# Minibinder mutations against Dechloromonas bacteriohemerythrin

The target was bacteriohemerythrin from Dechloromonas: MTEQVVVPLTGIEEIDQQHTQLVKCLDDLQDYIGSSYGFAAGFTALNTLMDYTRFHFAFEEQLLGQWNYPHLDNHIAEHKAIADDVAALWDGIEAGQEIDEKMVQTIRGWILDHIKAEDLQYANFLADSALP

The starting binder was this miniprotein: SIEEQKKESEKIAREIKRLMMRIAKLWAKVRKNPKLLKKNKKEFRKFLKEVRKNKKKVIKFLEKYPDSIFNEEKKIHLAFLELLEKKIKEKLQ

Predicted structure:
């Protein structure tokens, strides 16, 4: 029996759906390592992950801004750091570097650690805010 | 036949890989020296035409062999070529 990968739930439906999609993007990227068409699949999968990460971060920042989350500036700074780190990896991919296990685990660590540390923090704050 | 489909699929894949390697070499140079972008716009336009030609080959394969076991790979190649086209067009703007 395969053990389920559990993404911590914020209780915010759209955020939780987006977190699930981020994990799926990471799993897809992992699955293409070593395949005969892996250069094409890896190029496309990493771009998809980057686009979705940017979308997700923008969605969170807008939501937290609407709710006056007191640590919004720190949250934005964390998002920018992750996005910059992923963009640096993308430069290698454009230069012909292939996706490997270390790269995927590095990106996975950045995203999942952020979810566990920062997103659950704002979820607890927002759970006490029943209305805008 | 399956062997004919395999041969055609592999030929398309090799052409796409060779094209990507040539594009990647130019991209690496431009990243190191952005002035080379303007000097090499003709080469990027040539690559854009080659990408579009390969997209047509992949589409033709998918239409000719709608139930091929190689179609998942060809759909991945098509998505890659579409993204590659977008990225080259961004350099030309």
């Amino acid at each position: 029996m395969t053990e389920q990968v559990v993404v911590p739930l914020t209780g915010i439906e759209e955020i939780d759906q987006q977190h699930t999609q981020l994990v799926k993007c990471l799993d897809d990227l992992q699955d293409y390592i070593g395949s005969s068409y892996g250069f094409a699949a890896g190029f496309t999968a990493l771009n998809t992950l980057m686009d979705y990460t940017r979308f997700h971060f923008a969605f969170e920042e807008q939501l937290l801004g609407q709710w006056n989350y007191p640590h919004l500036d720190n949250h934005i700074a964390e998002h920018k750091a992750i996005a910059d780190d992923v963009a640096a990896l993308w430069d290698g991919i454009e230069a012909g570097q292939e996706i490997d296990e270390k790269m995927v685990q590095t990106i996975r660590g950045w995203i999942l650690d952020h979810i566990k540390a920062e997103d659950l923090q704002y979820a607890n704050f927002l759970a006490d805010s029943a209305l805008p | 036949s399956i062997e004919e489909q395999k041969k055609e699929s592999e030929k398309i894949a090799r052409e796409i890989k060779r094209l990507m390697m040539r594009i990647a070499k130019l991209w690496a140079k431009v990243r190191k020296n952005p002035k080379l972008l303007k000097k090499n716009k003709k080469e990027f336009r040539k690559f854009l035409k080659e990408v579009r030609k390969n997209k047509k080959k992949v589409i033709k394969f998918l239409e000719k062999y709608p139930d091929s076991i190689f179609n998942e790979e060809k759909k991945i190649h098509l998505a890659f070529l579409e993204l590659l086209e977008k990225k080259i067009k961004e350099k030309l703007q």

All structures and binding outcomes here came from computational prediction, and none was measured.

## Helix 1 and the end of helix 3

The first variant carried K7R, A24Q, K55M and K87L, and its predicted affinity was higher than the starting binder's. On binder helix 1, Ala24 had rested against the target's Ala95. The longer, polar Gln24 hydrogen-bonded to the target's Ile93 backbone and lay against Glu94 and Gly96, while the binder's Ala28 took over the Ala95 contact.

On helix 3, Lys87 had hydrogen-bonded to the target's Asn47 and touched Trp90, whereas Leu87 met the target's Phe43, a natural hydrophobic partner. The binder's Arg31 lost its salt bridges to the target's Asp91 and Glu94. Positions 7 and 55 made no lasting contact, so 24 and 87 were the likelier contributors, though neither was isolated. This variant became the parent.

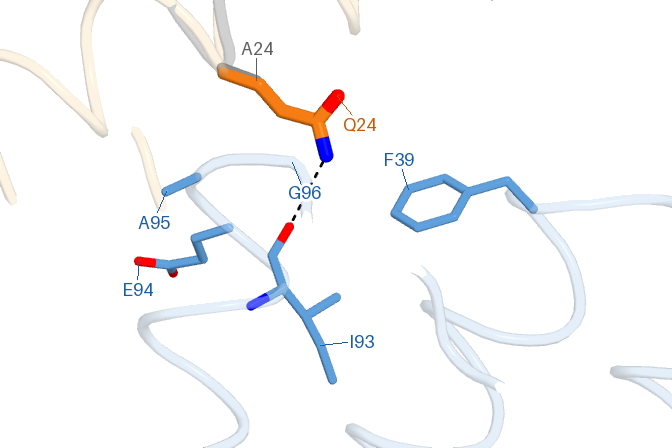
A24Q near the target's Ile93, Glu94, Ala95 and Gly96, with the old side chain gray, the new one orange and target residues blue. The close-ups each come from a single predicted structure, whose polar contacts are dashed; a bond that most other predictions lack is treated as absent in the text.

Combining Q24R, W27H, F80L and L87R gave much lower predicted affinity than the parent. Arg24 hydrogen-bonded to the target backbone at Ile93, Gly96 and Gln97, and His27 kept tryptophan's contact with the target's Glu94. On helix 3, Leu80 no longer reached the target's Phe39, and Arg87 left Phe43 for Trp90 and a salt bridge with Glu94. The new polar contacts may have been poor compensation for lost hydrophobic packing.

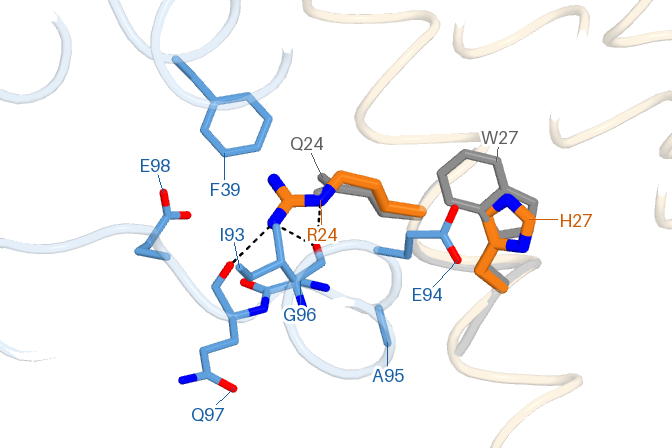
Q24R and W27H beside the target's Phe39, Ile93, Glu94 and Gly96.

Predicted affinity also fell sharply with W27M, E72G, L84Q and L87I. Met27 only grazed the target's Glu94, where the broad tryptophan ring had sat. Gly72 gave up glutamate's hydrogen bond and packing with the target's Tyr37. Ile87 still met the target's Phe43, but polar Gln84 scarcely reached that ring and the binder's Met20 lost it. The interface apparently thinned in several places at once.

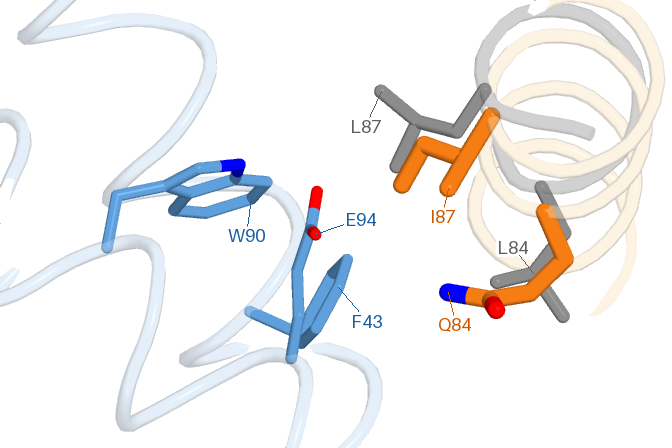
L87I and L84Q with the target's Phe43, Trp90 and Glu94.

## Helix 3 and the patch around Phe43

F80L alone lowered predicted affinity greatly. The parent's Phe80 had lain against the target's Phe39, Ala40 and Phe43, a nonpolar patch well suited to an aromatic ring. With leucine, the complex could not be modelled reliably. Leucine is hydrophobic too, so the loss suggested that ring size and shape mattered.

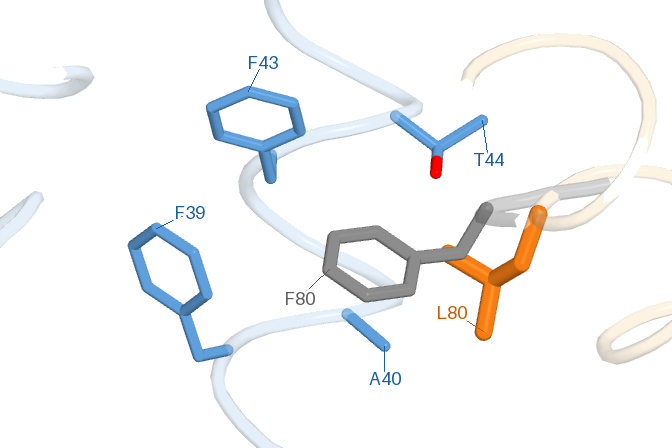
F80L, laid onto the parent's pose, by the target's Phe39, Ala40 and Phe43.

The next variant, with E72G, L83A, L84M and L87Y, had far lower predicted affinity and no dependable binding geometry. In the parent, the leucines at 83, 84 and 87 had all touched the target's Phe43, with Leu83 also meeting Asn47. Shrinking one and reshaping the others could have spoiled that fit, although removing the Glu72 side chain from the target's Tyr37 was another possible cause.

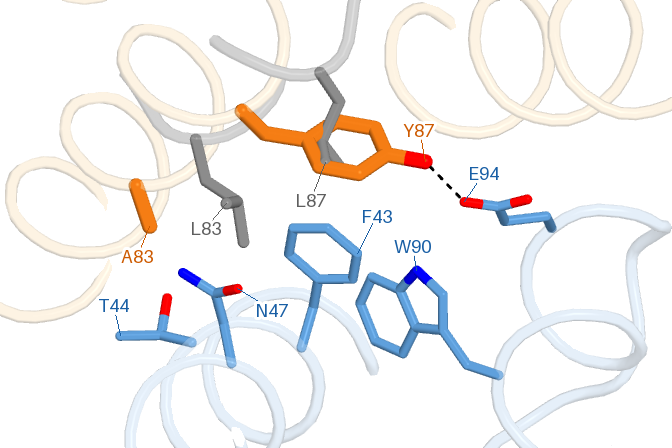
L87Y and L83A near the target's Phe43, Asn47 and Trp90.

R31E, E72D, L83G and K86G together sent predicted affinity far down, leaving the binder's placement uncertain. Arg31 had lain against the target's Asp91, where glutamate would bring like charges together. Asp72 shortened the side chain serving the target's Tyr37. The glycines removed Leu83's packing and Lys86's faint contact with the target's Asp51, and may have loosened helix 3, since glycine favors a flexible backbone.

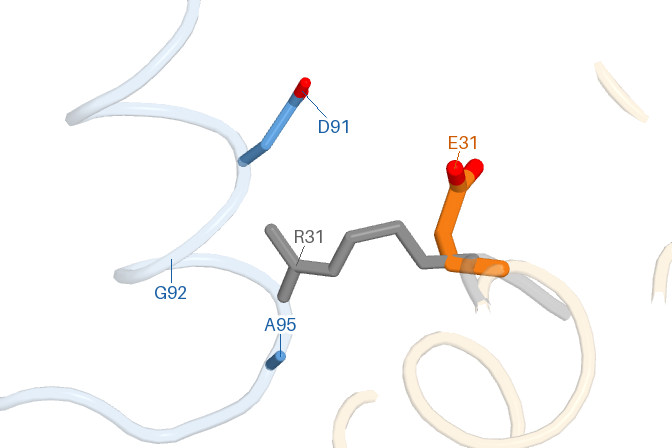
R31E, superposed on the parent's pose, near the target's Asp91 and Ala95.

With Q24E, A28M, E72R and F80M, predicted affinity was again much lower, and no trustworthy pose emerged. Glutamate lacks the amide hydrogens that Gln24 could offer the target's Ile93 backbone, and it would sit near the acidic Glu94. Met28 added bulk facing the target's Ala95, Arg72 reversed the charge beside Tyr37, and Met80 removed the ring from the Phe39 and Phe43 patch. Their effects could not be separated here.

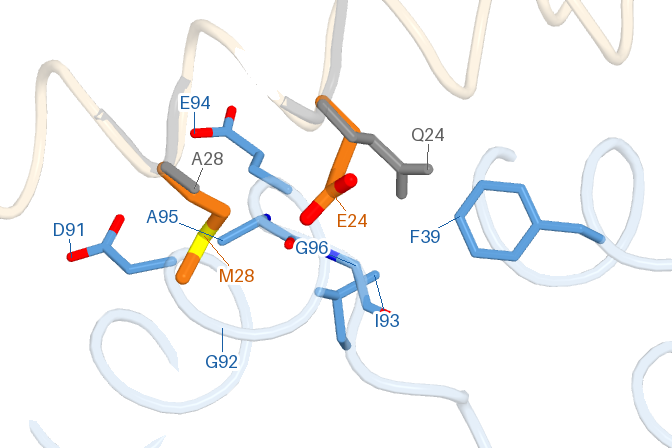
Q24E and A28M, placed on the parent's pose, by the target's Ile93, Glu94 and Ala95.

The single mutation F80W brought a large drop in predicted affinity. No reliable complex showed what became of Phe80's contacts with the target's Phe39, Ala40 and Phe43. Aromatic character was evidently not enough, and the larger indole may have been too bulky for the space.

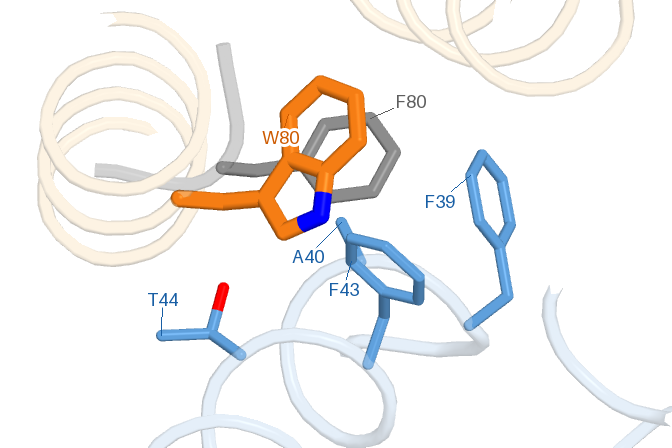
F80W with the target's Phe39, Ala40, Phe43 and Thr44.

## The rim of the interface and helix 2

On its own, Q24R lowered predicted affinity. Arginine kept the hydrogen bond to the target's Ile93 backbone, added others at Gly96 and Gln97, and reached Phe39. However, it lost glutamine's contact with the target's Glu94, and the binder's Met20 came away from Phe43. Exposed hydrogen bonds compete with water, so they may have been worth less than the packing that went missing.

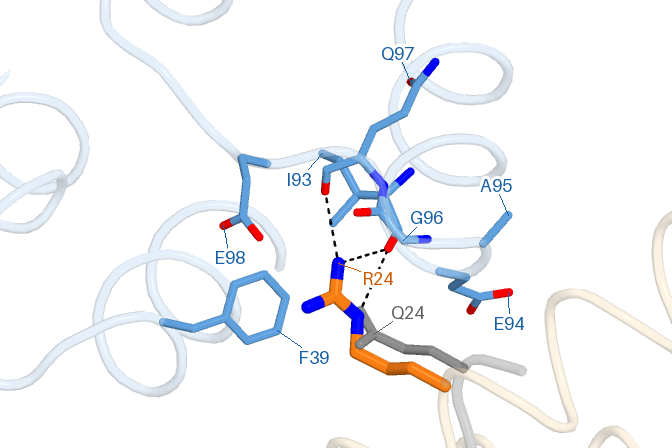
Q24R among the target's Phe39, Ile93, Gly96 and Gln97.

E72L left predicted affinity far below the parent's, with no credible docked arrangement. Glu72, on helix 3, had both leaned on and hydrogen-bonded to Tyr37 in a target loop. Leucine could offer packing but no polar group, which suggested that this edge preferred a polar side chain.

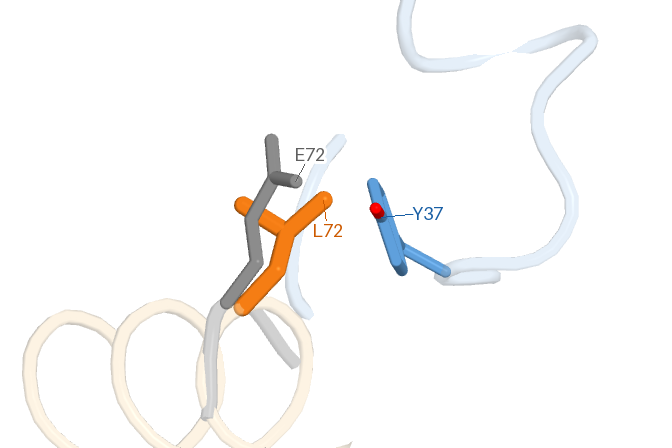
E72L, overlaid on the parent's pose, next to the target's Tyr37.

Predicted affinity rose with R31Q. The parent's Arg31, on helix 1, had touched the target's Asp91 without forming a salt bridge. Gln31 kept that contact and added a hydrogen bond to the Asp91 backbone. A shorter, neutral amide seemed to fit better, even though an acidic neighbor might suggest keeping arginine. This variant became the new parent, carrying R31Q along with the first variant's mutations.

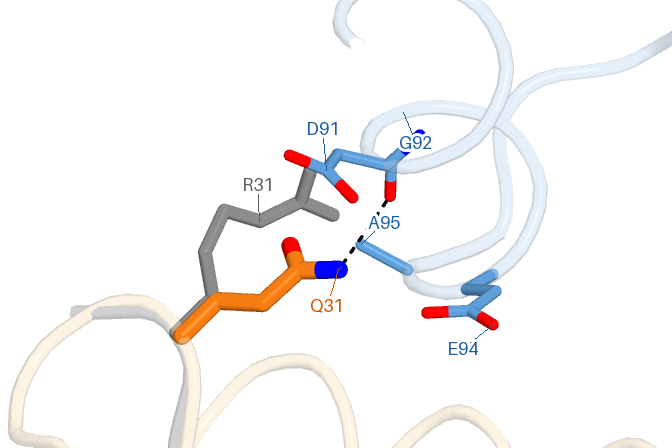
R31Q beside the target's Asp91, Glu94 and Ala95.

K38E left predicted affinity about the same. Neither lysine nor glutamate at this helix 2 position made sustained contact with the target, consistent with a charge reversal having little effect. The mutation was not kept.

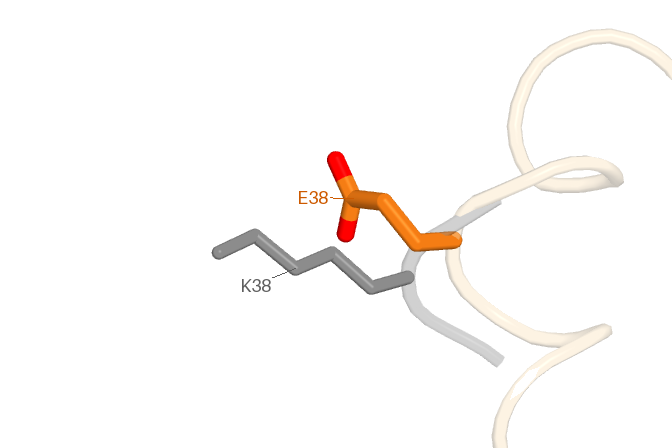
K38E, with no target residue close enough to be drawn.

For Q24I, predicted affinity was much lower and the binding mode unresolved. Gln24 had hydrogen-bonded to the target's Ile93 backbone while lying along Glu94 and Gly96. Isoleucine cannot make that side-chain bond, and its branch close to the backbone may have fitted poorly.

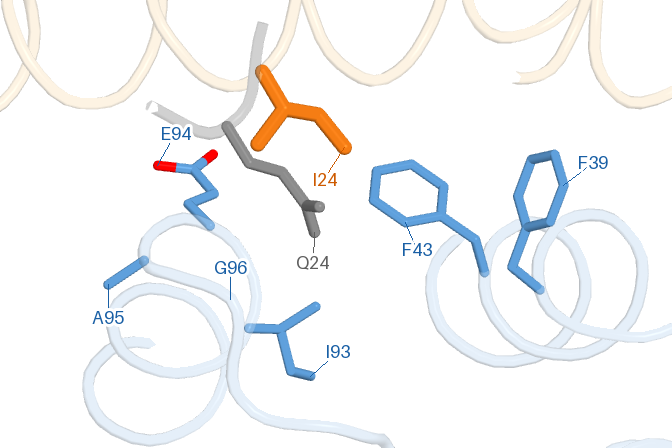
Q24I near the target's Ile93, Glu94 and Gly96.

## Across the faces of helices 1 and 3

A variant with E73K, L83V, K86R and L87I showed a steep fall in predicted affinity. Lys73 still touched the target's Tyr37, and Val83 still met Phe43 and Asn47. Arg86 preserved the salt bridge that this parent's Lys86 made with the target's Asp51, adding a hydrogen bond to Asn47. Ile87 kept the target's Phe43 and gained Trp90. Only the binder's Glu72 lost its contact, with Tyr37, so the contacts hardly explained the size of the drop. Valine and isoleucine suit helices less well than leucine, which may have contributed.

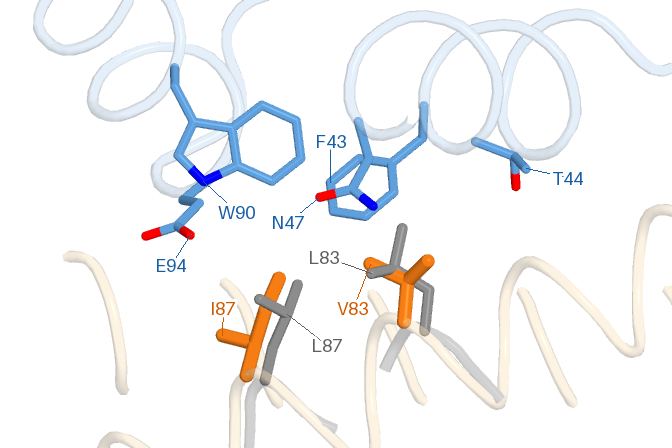
L83V and L87I with the target's Phe43, Asn47 and Trp90.

M20F, W27F, Q31L and F47L together produced essentially no change in predicted affinity. Phe20 covered the target's Phe39 and Phe43 as methionine had, and Phe27 stayed on Glu94. Leu31 touched the target's Asp91 without the hydrogen bond, while binder position 47 remained off the interface. The binder's Ile16 and Lys17 picked up the target's Phe39, and its Glu72 lost Tyr37. Gains and losses may have cancelled, and the parent was retained.

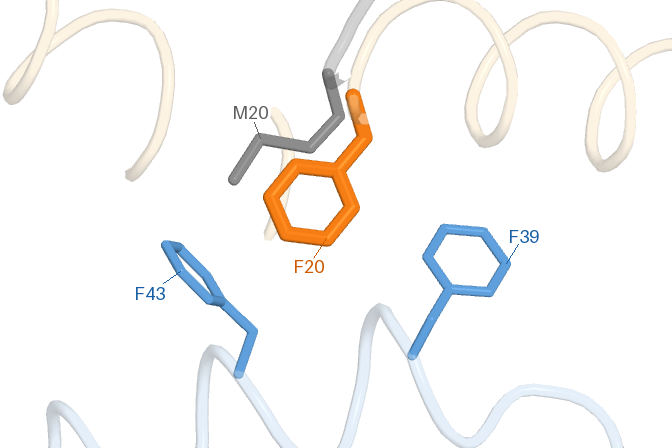
M20F against the target's Phe39 and Phe43.

Predicted affinity was far lower with Q24R, E72A, E73D and A79D. Arg24 again bonded to the target backbone around Gly96, and the binder's Met20 again lost Phe43. Ala72 scarcely reached the target's Tyr37, although Asp73 still touched it. Asp79, like the alanine before it, only brushed the target's Thr44. Q24R had already been unfavorable alone, and weaker coverage of Tyr37 plausibly added to the loss.

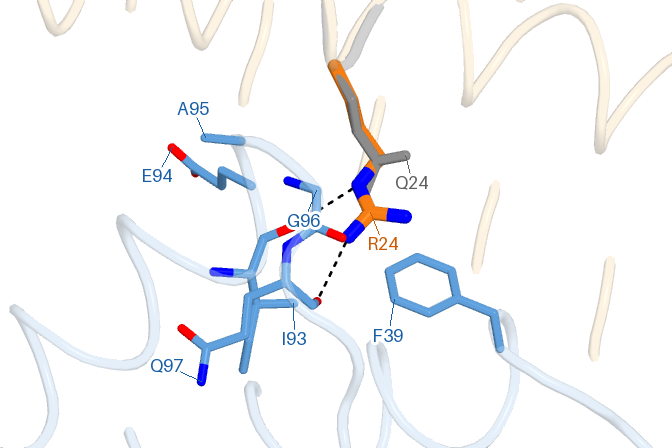
Q24R with the target's Phe39, Ile93, Gly96 and Gln97.

L83Y by itself cut predicted affinity heavily, and the complex had no well-defined arrangement. Leu83 had fitted against the target's Phe43 and Asn47, where a long, rigid tyrosine probably lacked room.

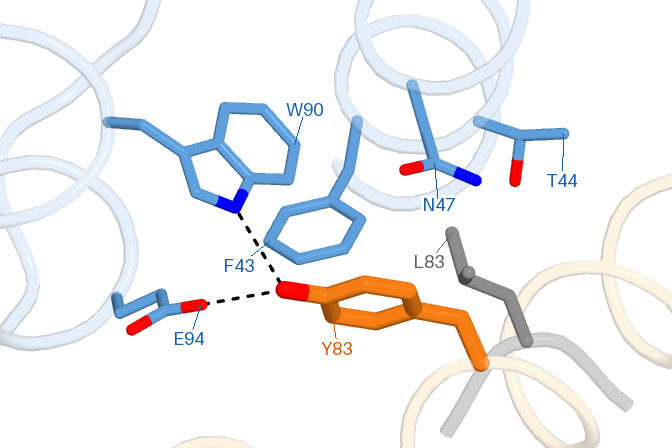
L83Y near the target's Phe43, Thr44 and Asn47.

F80M also gave much lower predicted affinity, without a reliable pose. A flexible methionine apparently could not replace the flat ring against the target's Phe39, Ala40 and Phe43. As with leucine and tryptophan, being hydrophobic did not suffice.

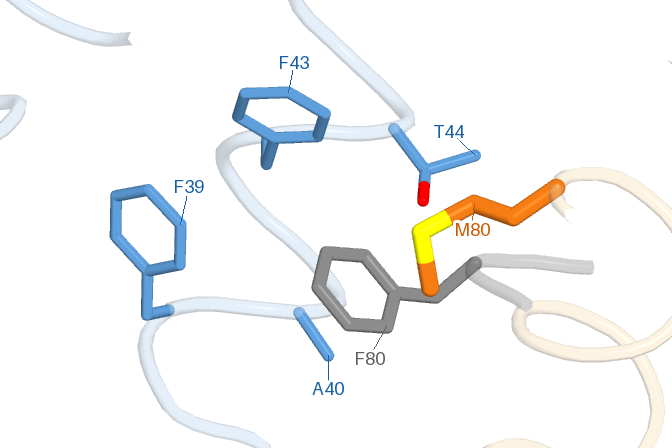
F80M, laid over the parent's pose, by the target's Phe39, Ala40 and Phe43.

## What the target wants from a binder

The best design carried K7R, A24Q, R31Q, K55M and K87L. Its interface was confidently modelled, and its predicted affinity was much higher than the starting binder's.

Its sequence was: SIEEQKRESEKIAREIKRLMMRIQKLWAKVQKNPKLLKKNKKEFRKFLKEVRKNMKKVIKFLEKYPDSIFNEEKKIHLAFLELLEKLIKEKLQ

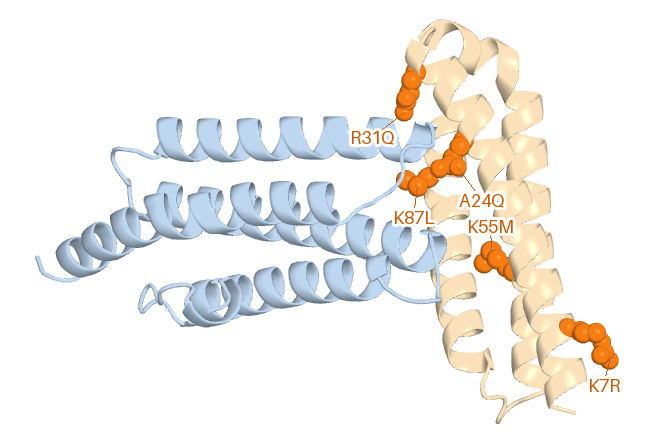
The final complex, with the target pale blue, the binder pale orange and side chains that differ from the start as orange spheres.

The predictions favored a closely fitted hydrophobic core on the target's Phe39, Ala40 and Phe43. That meant phenylalanine at binder position 80, flanked by Met20, Leu83 and Leu87, with Ile76 reaching toward the target's Tyr37 and Ala41. The evidence was strongest for Phe80 and Leu83, since Leu87 was never changed alone.

At the rim, they favored glutamine at binder positions 24 and 31, hydrogen-bonding to the target backbone at Ile93 and Asp91, and glutamate at 72 beside Tyr37. The best design also set Trp27 on the target's Glu94, Ala28 on Ala95, Glu73 on Tyr37 and Lys86 against Asp51, though none was tested singly. Phe20, Phe27 and Leu31 were tolerated as part of one combination.

The predictions argued against leucine, methionine or tryptophan at binder position 80, tyrosine at 83, leucine at 72, and isoleucine or arginine at 24. Extra hydrogen bonds or salt bridges did not raise predicted affinity in variants that also lost packing on the target's Phe43.